# Fitting a helical minibinder to a partly greasy, partly acidic sheet

An exposed β-sheet offers a binder little to reach into, and this one mixed valine, isoleucine and tyrosine with charged glutamates. A partner had to cover the nonpolar side chains while leaving the carboxylates either water or a polar group to pair with. The target was a putative enzyme related to lactoylglutathione lyase, from Pseudonocardiaceae, possibly one domain of the full protein.

Target sequence: MTAGDQNIDSVLAGVAVADFEAAQSWYSKLFGREPDVVPTEGIAEWQLAPNAWVQLTENPDRAGKSSVVIGVRDLAAQVKSIEAAGFTAGAVEEYPGIVKTSTIFDAEGNEVTFVEELTE

Starting design, an 80-residue minibinder: QKKKRKTPLGAFIERSIRKYVKKHGLDISGYDLNDQEDFIKAFDIALKDYFKRKGLSFEEYEKKKQYVRRLLKRQWREVN

Predicted structure:
Amino acid sequence: MTAGDQNIDSVLAGVAVADFEAAQSWYSKLFGREPDVVPTEGIAEWQLAPNAWVQLTENPDRAGKSSVVIGVRDLAAQVKSIEAAGFTAGAVEEYPGIVKTSTIFDAEGNEVTFVEELTE
Amino acid sequence: QKKKRKTPLGAFIERSIRKYVKKHGLDISGYDLNDQEDFIKAFDIALKDYFKRKGLSFEEYEKKKQYVRRLLKRQWREVN
């Protein structure tokens, strides 16, 4: 937490799918745990960091068009973890001195990119 | 009609470039990072500095420059 005045307290990144049950299973495996909150039918939420959530929603009209960038402290560890869960992570792409990235797509085409920032 | 905009990952990369440039006292003020070619040129300033600091050869820098250029071009996608 910064010492400054901060009115905004949290954020959820929305990911829309048509096949909610399949997607909930997929994201639970990707994140390594069941949803932290299921507020209502067709919504599942994971708290990935203290003030940052992914919200999976059943919404066929928007399905497959979401793109989420998730910052991680150690990309190699993240890739190892998701591969142990049975995923094929995208090739690690290095932008020397700047970032490393790995991208995976869910079954409906939503894009999830894990990024390690290399600038210190 | 063929408009392109920076992807979310491209925006994350821009933020990281600006951190690198600030940390190492580099100047990218002459580039508009919302322009694809300028974005690539600004990144190249950081990349060249990185290779210089690591003591890596000019030949290795040139190879990586071309690879990174291809990656960066993928960070612009068509919009309506």

The structures and binding outcomes below are all computational predictions, and none was measured.

In the starting model, the binder's first helix lay across the target's strands, touching V69, V99, V115 and E117, among others. Its second and third helices met the target's stretch from E93 to I98. Each step made one or more substitutions in the incumbent, the best design up to that point, and was judged against it.

## Step 1: L9A

The binder's L9, in the first helix, packed against the target's T101 and T113. Predicted binding by the L9A variant resembled that of the incumbent, so leucine stayed.

Alanine still touched T113 but no longer reached T101. The extra reach of leucine over these threonines apparently contributed little.

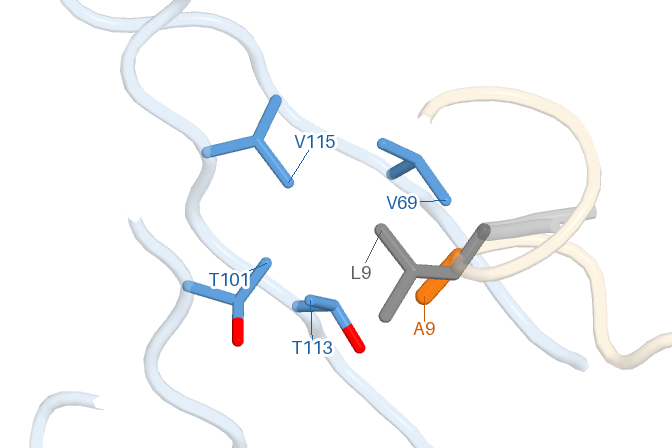
L9A beside the target's V69, T101, T113 and V115, with the old side chain in gray, the new one in orange and target residues in blue. Only one of the repeated predictions is pictured each time, with dashes for its possible hydrogen bonds; the description keeps to bonds found in a majority of the models.

## Step 2: Y20R

Farther along the same helix, the binder's Y20 rested on the target's I98 and T119. The Y20R variant was predicted to bind about as well, and the incumbent stood.

Arginine kept the contact with I98 and lost T119, while the binder's I17 also came against I98. The aliphatic stem of arginine may have supplied enough of the cover that the ring had given.

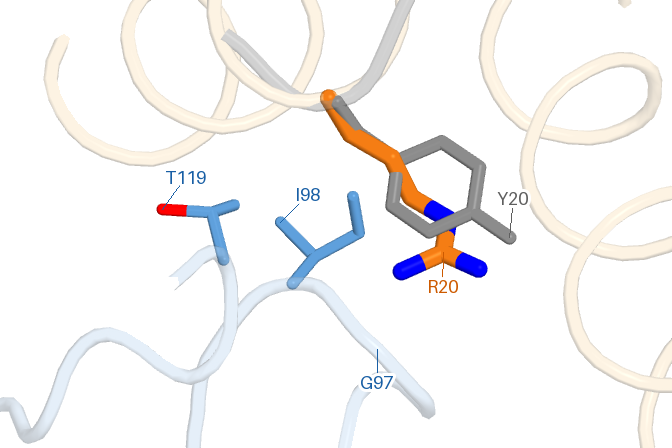
Y20R with the target's G97, I98 and T119.

## Step 3: S16V

The binder's S16, in the middle of the first helix, lay against the target's E117 and donated a hydrogen bond to it. Variant S16V behaved in the model as an improved binder and became the incumbent.

Valine gave up the hydrogen bond but packed against the target's I98, V99, E117 and T119. The binder's R15 gained a salt bridge to E117, while its K19 stopped packing on that residue. Serine had probably underfilled a largely nonpolar spot. Valine could cover it, and the glutamate could find a polar partner nearby.

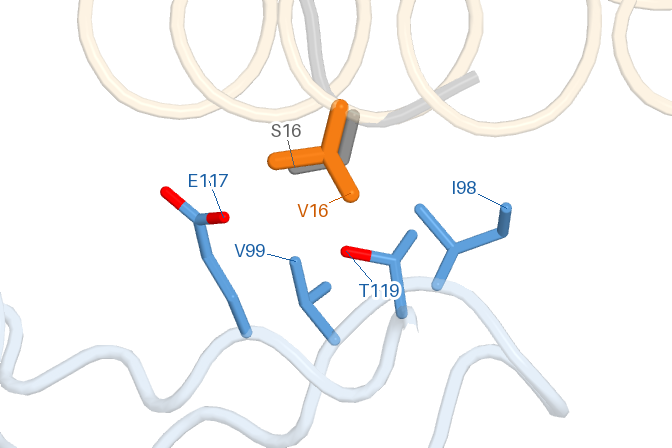
S16V among the target's I98, V99, E117 and T119.

## Step 4: V16S and Y67I

This step paired V16S with Y67I. The binder's V16 touched the target's I98, V99, E117 and T119, whereas its Y67, in the third helix, only grazed the target's E93 and E94. In this variant, the predicted interaction was weakened, and neither substitution was kept.

Serine recovered its hydrogen bond to E117 and still touched I98, but lost V99 and T119. The binder's I67 made no lasting contact. Elsewhere, its K19 packed on E117 again, its K23 paired with the target's E120, and its P8 left the target's S67. The decline agreed with step 3 in favoring valine, although Y67I may have shared the responsibility.

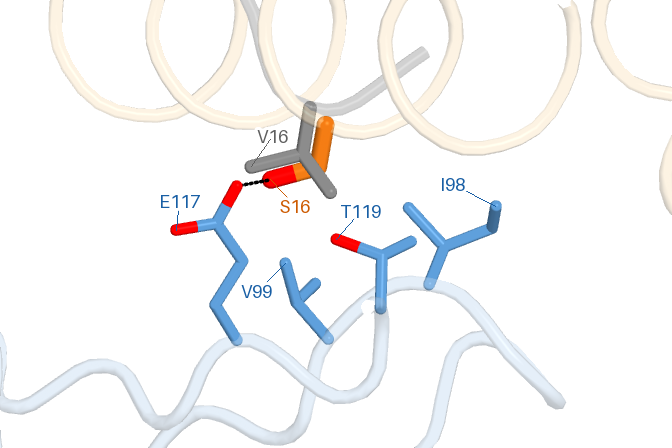
V16S with the target's I98, V99, E117 and T119.

## Step 5: L71R

The binder's L71, in the third helix, packed against the target's E93 and Y95. Modelled binding by the L71R variant trailed that of the incumbent, and leucine was retained.

Arginine touched both residues and added a salt bridge to E93, so the contacts alone did not explain the loss. One possibility is that compact leucine suited the tyrosine ring better. An exposed salt bridge may not have repaid the cost of ordering a flexible side chain and partly stripping it of water.

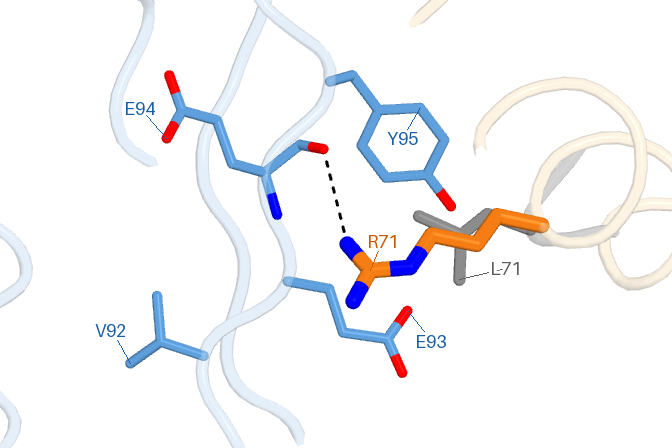
L71R beside the target's V92, E93, E94 and Y95.

## Step 6: P8N and F12W

P8N and F12W both fell early in the first helix. The binder's P8 touched the target's S67, and its F12 lay on the target's V69, V99, V115 and E117. The double variant was predicted to bind better, and both substitutions were carried forward.

Asparagine hydrogen-bonded to S67, including its backbone. Tryptophan kept V69 and V115, left V99, reached the target's G71 and hydrogen-bonded to E117. The binder's K23 gained a salt bridge to the target's E120, while its R77 lost one to the target's E111.

An indole plausibly suited this spot because its broad face can cover valines and the space over a glycine, while its NH can serve a carboxylate. Neither substitution was tried alone, however, so the gain belonged to the pair.

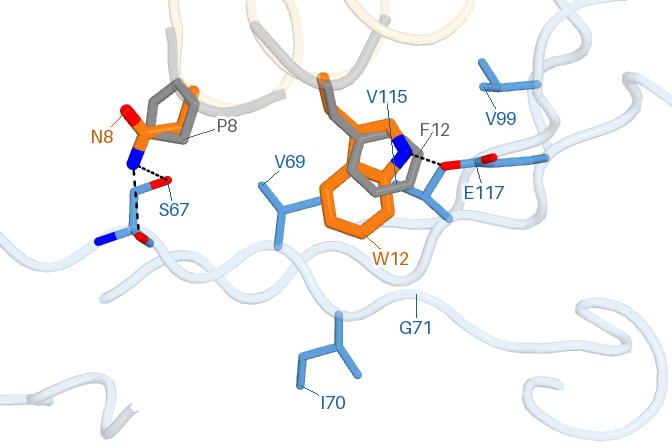
F12W and P8N with target residues including S67, V69, G71, V115 and E117.

## Step 7: Y61F and L71R

Y61F and L71R were combined in the third helix. The binder's Y61 had no persistent contact with the target, and its L71 lay on the target's E93 and Y95. In the prediction, this variant behaved as a compromised binder, and it was set aside.

Phenylalanine also stayed clear of the target. Arginine again touched both of leucine's partners and bridged to E93, and a contact between the binder's V68 and the target's P96 disappeared. Given step 5, L71R was the likelier cause.

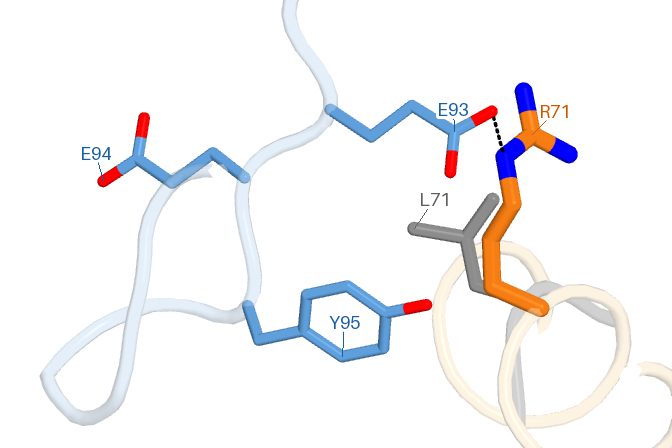
L71R with the target's E93, E94 and Y95.

## Step 8: N34D

The binder's N34 sat in a loop and made no sustained contact with the target. In the N34D variant, the computed interaction was preserved, and the incumbent was unchanged.

Aspartate made no contact either, so the new charge was probably too remote to matter. The binder's V68 again lost the target's P96, this time without evident cost.

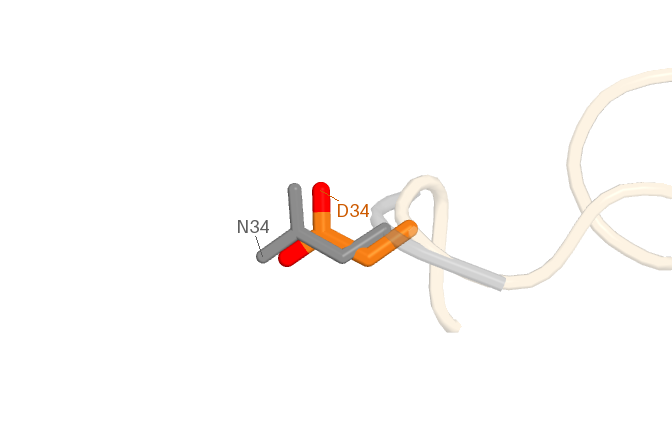
N34D in a binder loop, with no target residue near enough to be drawn.

## Step 9: Q1N and K64M

Q1N altered the binder's N-terminal residue, which had no stable contact with the target. K64M replaced a third-helix lysine that packed on the target's P96. Predicted binding by this variant matched that of the incumbent, and neither was adopted.

Asparagine remained off the interface, and methionine took over the contact with P96, although the binder's V68 lost its own. Lysine had probably met the proline through its methylene chain, which methionine could imitate.

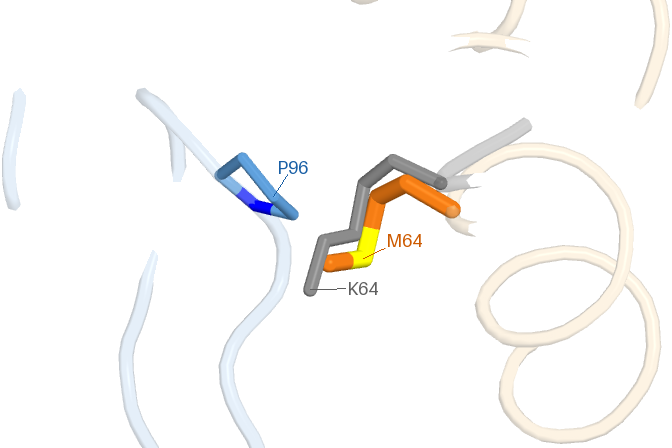
K64M next to the target's P96.

## Step 10: Q66K and L71R

Q66K and L71R added positive charge to the third helix. The binder's Q66 did not steadily engage the target, while its L71 packed on the target's E93 and Y95. The variant was expected to bind worse, so the incumbent remained.

Lysine found no partner, and arginine made the same packing contacts and E93 salt bridge as before. The binder's K23 lost its bridge to the target's E120, and its V68 lost the target's P96. The result fitted a recurring penalty from L71R, with the effect of Q66K unresolved.

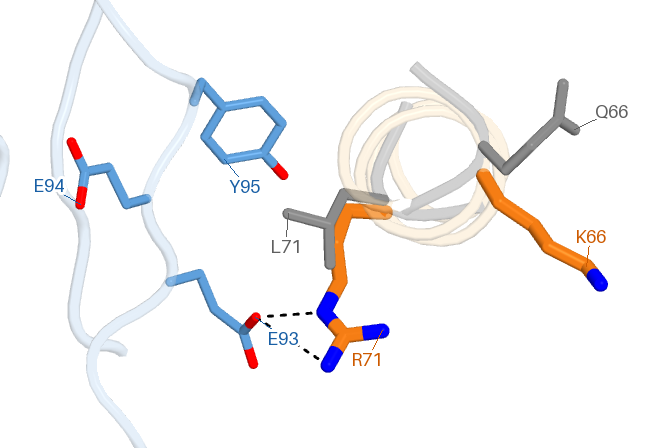
L71R and Q66K, shown with the target's E93, E94 and Y95.

## Step 11: K64L and L71I

K64L and L71I placed branched nonpolar side chains in the third helix. The binder's K64 had rested on the target's P96, and its L71 on the target's E93 and Y95. The variant behaved in the model as a severely compromised binder and was dropped.

Leucine at 64 only brushed P96, and isoleucine at 71 kept Y95 but lost E93. The binder's R77 regained its salt bridge to the target's E111. Both replacements branch closer to the backbone than the residues they displaced, and may have lacked the reach or shape to follow the target. The large loss could not be assigned to either alone.

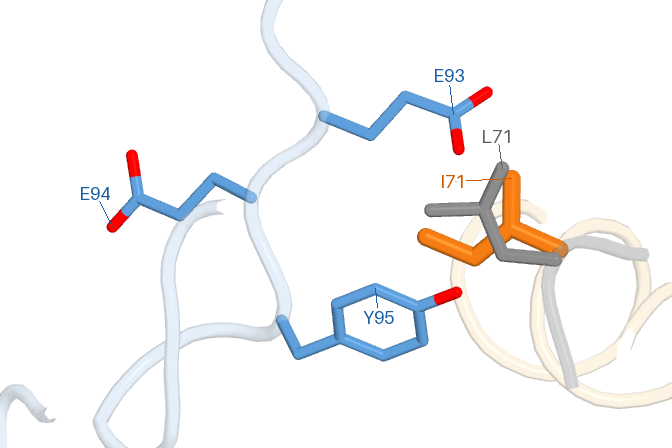
L71I beside the target's E93, E94 and Y95.

## Step 12: L71R

L71R was tried alone again, now in the design carrying N8 and W12, where the binder's L71 still lay against the target's E93 and Y95. The predicted interaction was weakened, and leucine stayed.

Arginine touched both residues and bridged to E93, but the binder's R74 lost its own bridge to that glutamate, and its V68 left the target's P96. The arginines may have competed for E93 here. That exchange had not appeared in the earlier L71R variants, so a poorer fit at position 71 was the more general inference.

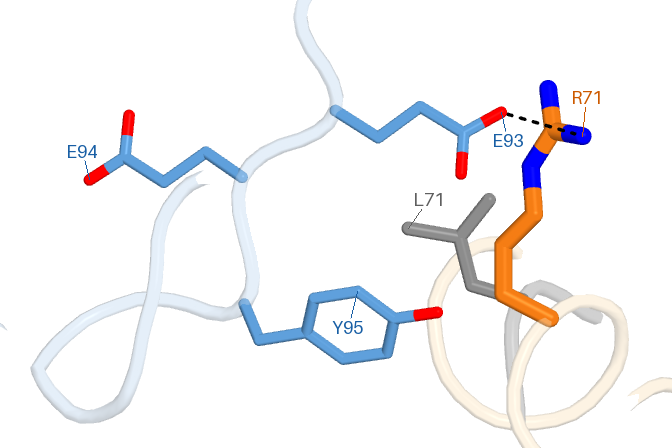
L71R with the target's E93, E94 and Y95.

## Step 13: K41E

K41E reversed a charge in the binder's second helix, where the lysine had no lasting contact with the target. Computed binding resembled that of the incumbent, which was kept.

Glutamate likewise stayed off the interface. The binder's K23 lost its bridge to the target's E120, and its V68 lost the target's P96, suggesting that neither contact carried much weight.

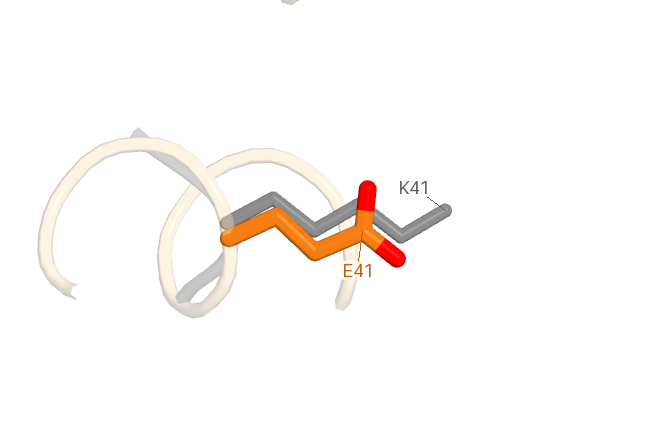
K41E in the binder's second helix, with no target residue close enough to be drawn.

## Step 14: K64M

K64M, this time alone, replaced the binder lysine that lay on the target's P96. The variant was predicted to bind about as well and was not carried forward.

Methionine again packed on the proline, and the binder's V68 again lost it. As step 9 had suggested, the positive charge at 64 seemed dispensable when a long, unbranched side chain remained.

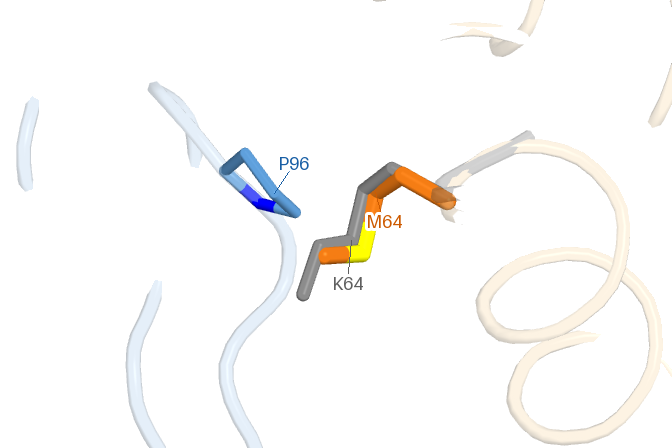
K64M and the target's P96.

## Step 15: I17L

The binder's I17, in the first helix, packed against the target's I98. Variant I17L behaved as an improved binder in the prediction and became the incumbent.

Leucine made only glancing contact with I98, and the binder's V68 lost the target's P96, so the contacts did not account for the gain. Leucine generally favors helices more than isoleucine does, and it may have helped the helix settle, but this was conjecture.

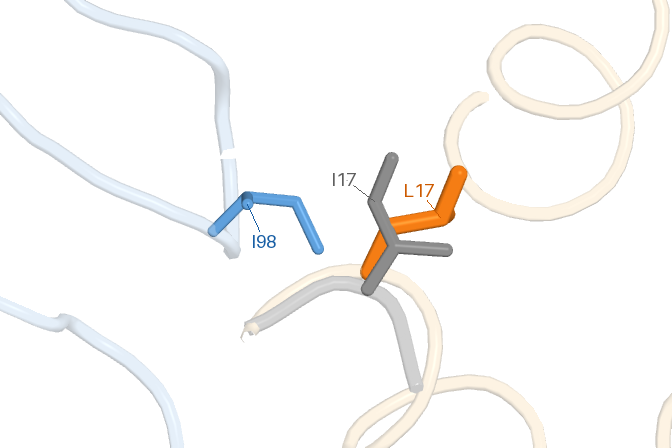
I17L beside the target's I98.

## Step 16: I13K

The binder's I13, in the first helix, packed on the target's Y95 and V99. In the I13K variant, the modelled interaction was greatly weakened, and isoleucine was retained.

Lysine touched Y95 and hydrogen-bonded to it, but lost V99. The binder's L9 also lost the target's T101, while its Y20 gained the target's G97. The likely cost was placing a charge in a nonpolar part of the interface while uncovering the valine, for which a hydrogen bond was poor compensation.

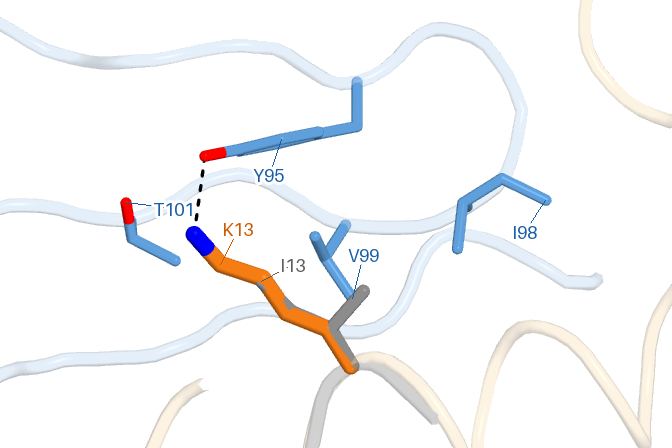
I13K among the target's Y95, I98, V99 and T101.

## The resulting design and what the target wants

The best design came from step 15 and carried P8N, F12W, S16V and I17L, all in the first helix. It was predicted to bind far better than the starting design, and its interface was modelled with confidence.

Final sequence: QKKKRKTNLGAWIERVLRKYVKKHGLDISGYDLNDQEDFIKAFDIALKDYFKRKGLSFEEYEKKKQYVRRLLKRQWREVN

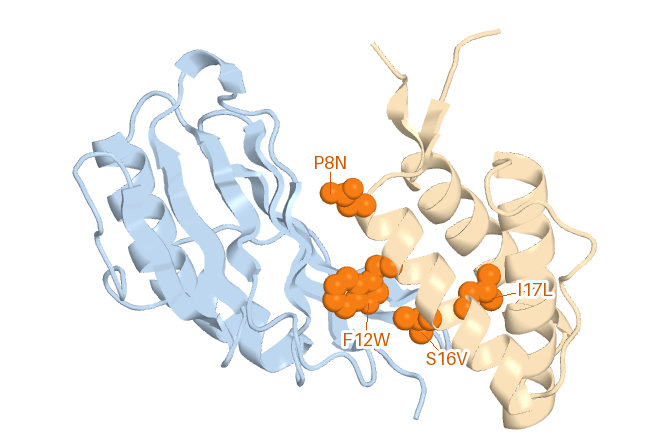
The final complex, with the target in pale blue, the binder in pale orange and the side chains that differ from the start as orange spheres.

The predictions favored nonpolar cover over the target's Y95, I98 and V99, supplied by isoleucine at binder position 13 and valine at 16. They also favored tryptophan at 12, over the target's V69, G71 and V115, together with asparagine at 8 to hydrogen-bond to the target's S67, though only as a pair. The target's E117 was served by the indole NH and by the binder's flanking R15 and K19. Leucine was preferred at 17 for reasons that remained unclear.

Around the target's E93 to I98, the predictions favored keeping leucine at binder position 71, with the binder's R74 supplying the salt bridge to E93. A long, unbranched side chain, lysine or methionine, served at 64. The binder's F43, L47, Y50, F51 and L72 also packed on this stretch, but were never varied. Alanine at 9, arginine at 20 and charge changes at 34 and 41 were tolerated without predicted benefit.

The changes to avoid were lysine at 13, arginine at 71, serine at 16 and the combination of K64L with L71I. On this surface, the predictions favored well-fitted nonpolar packing with polar partners alongside it, and did not reward trading a central hydrophobic side chain for a new hydrogen bond or salt bridge.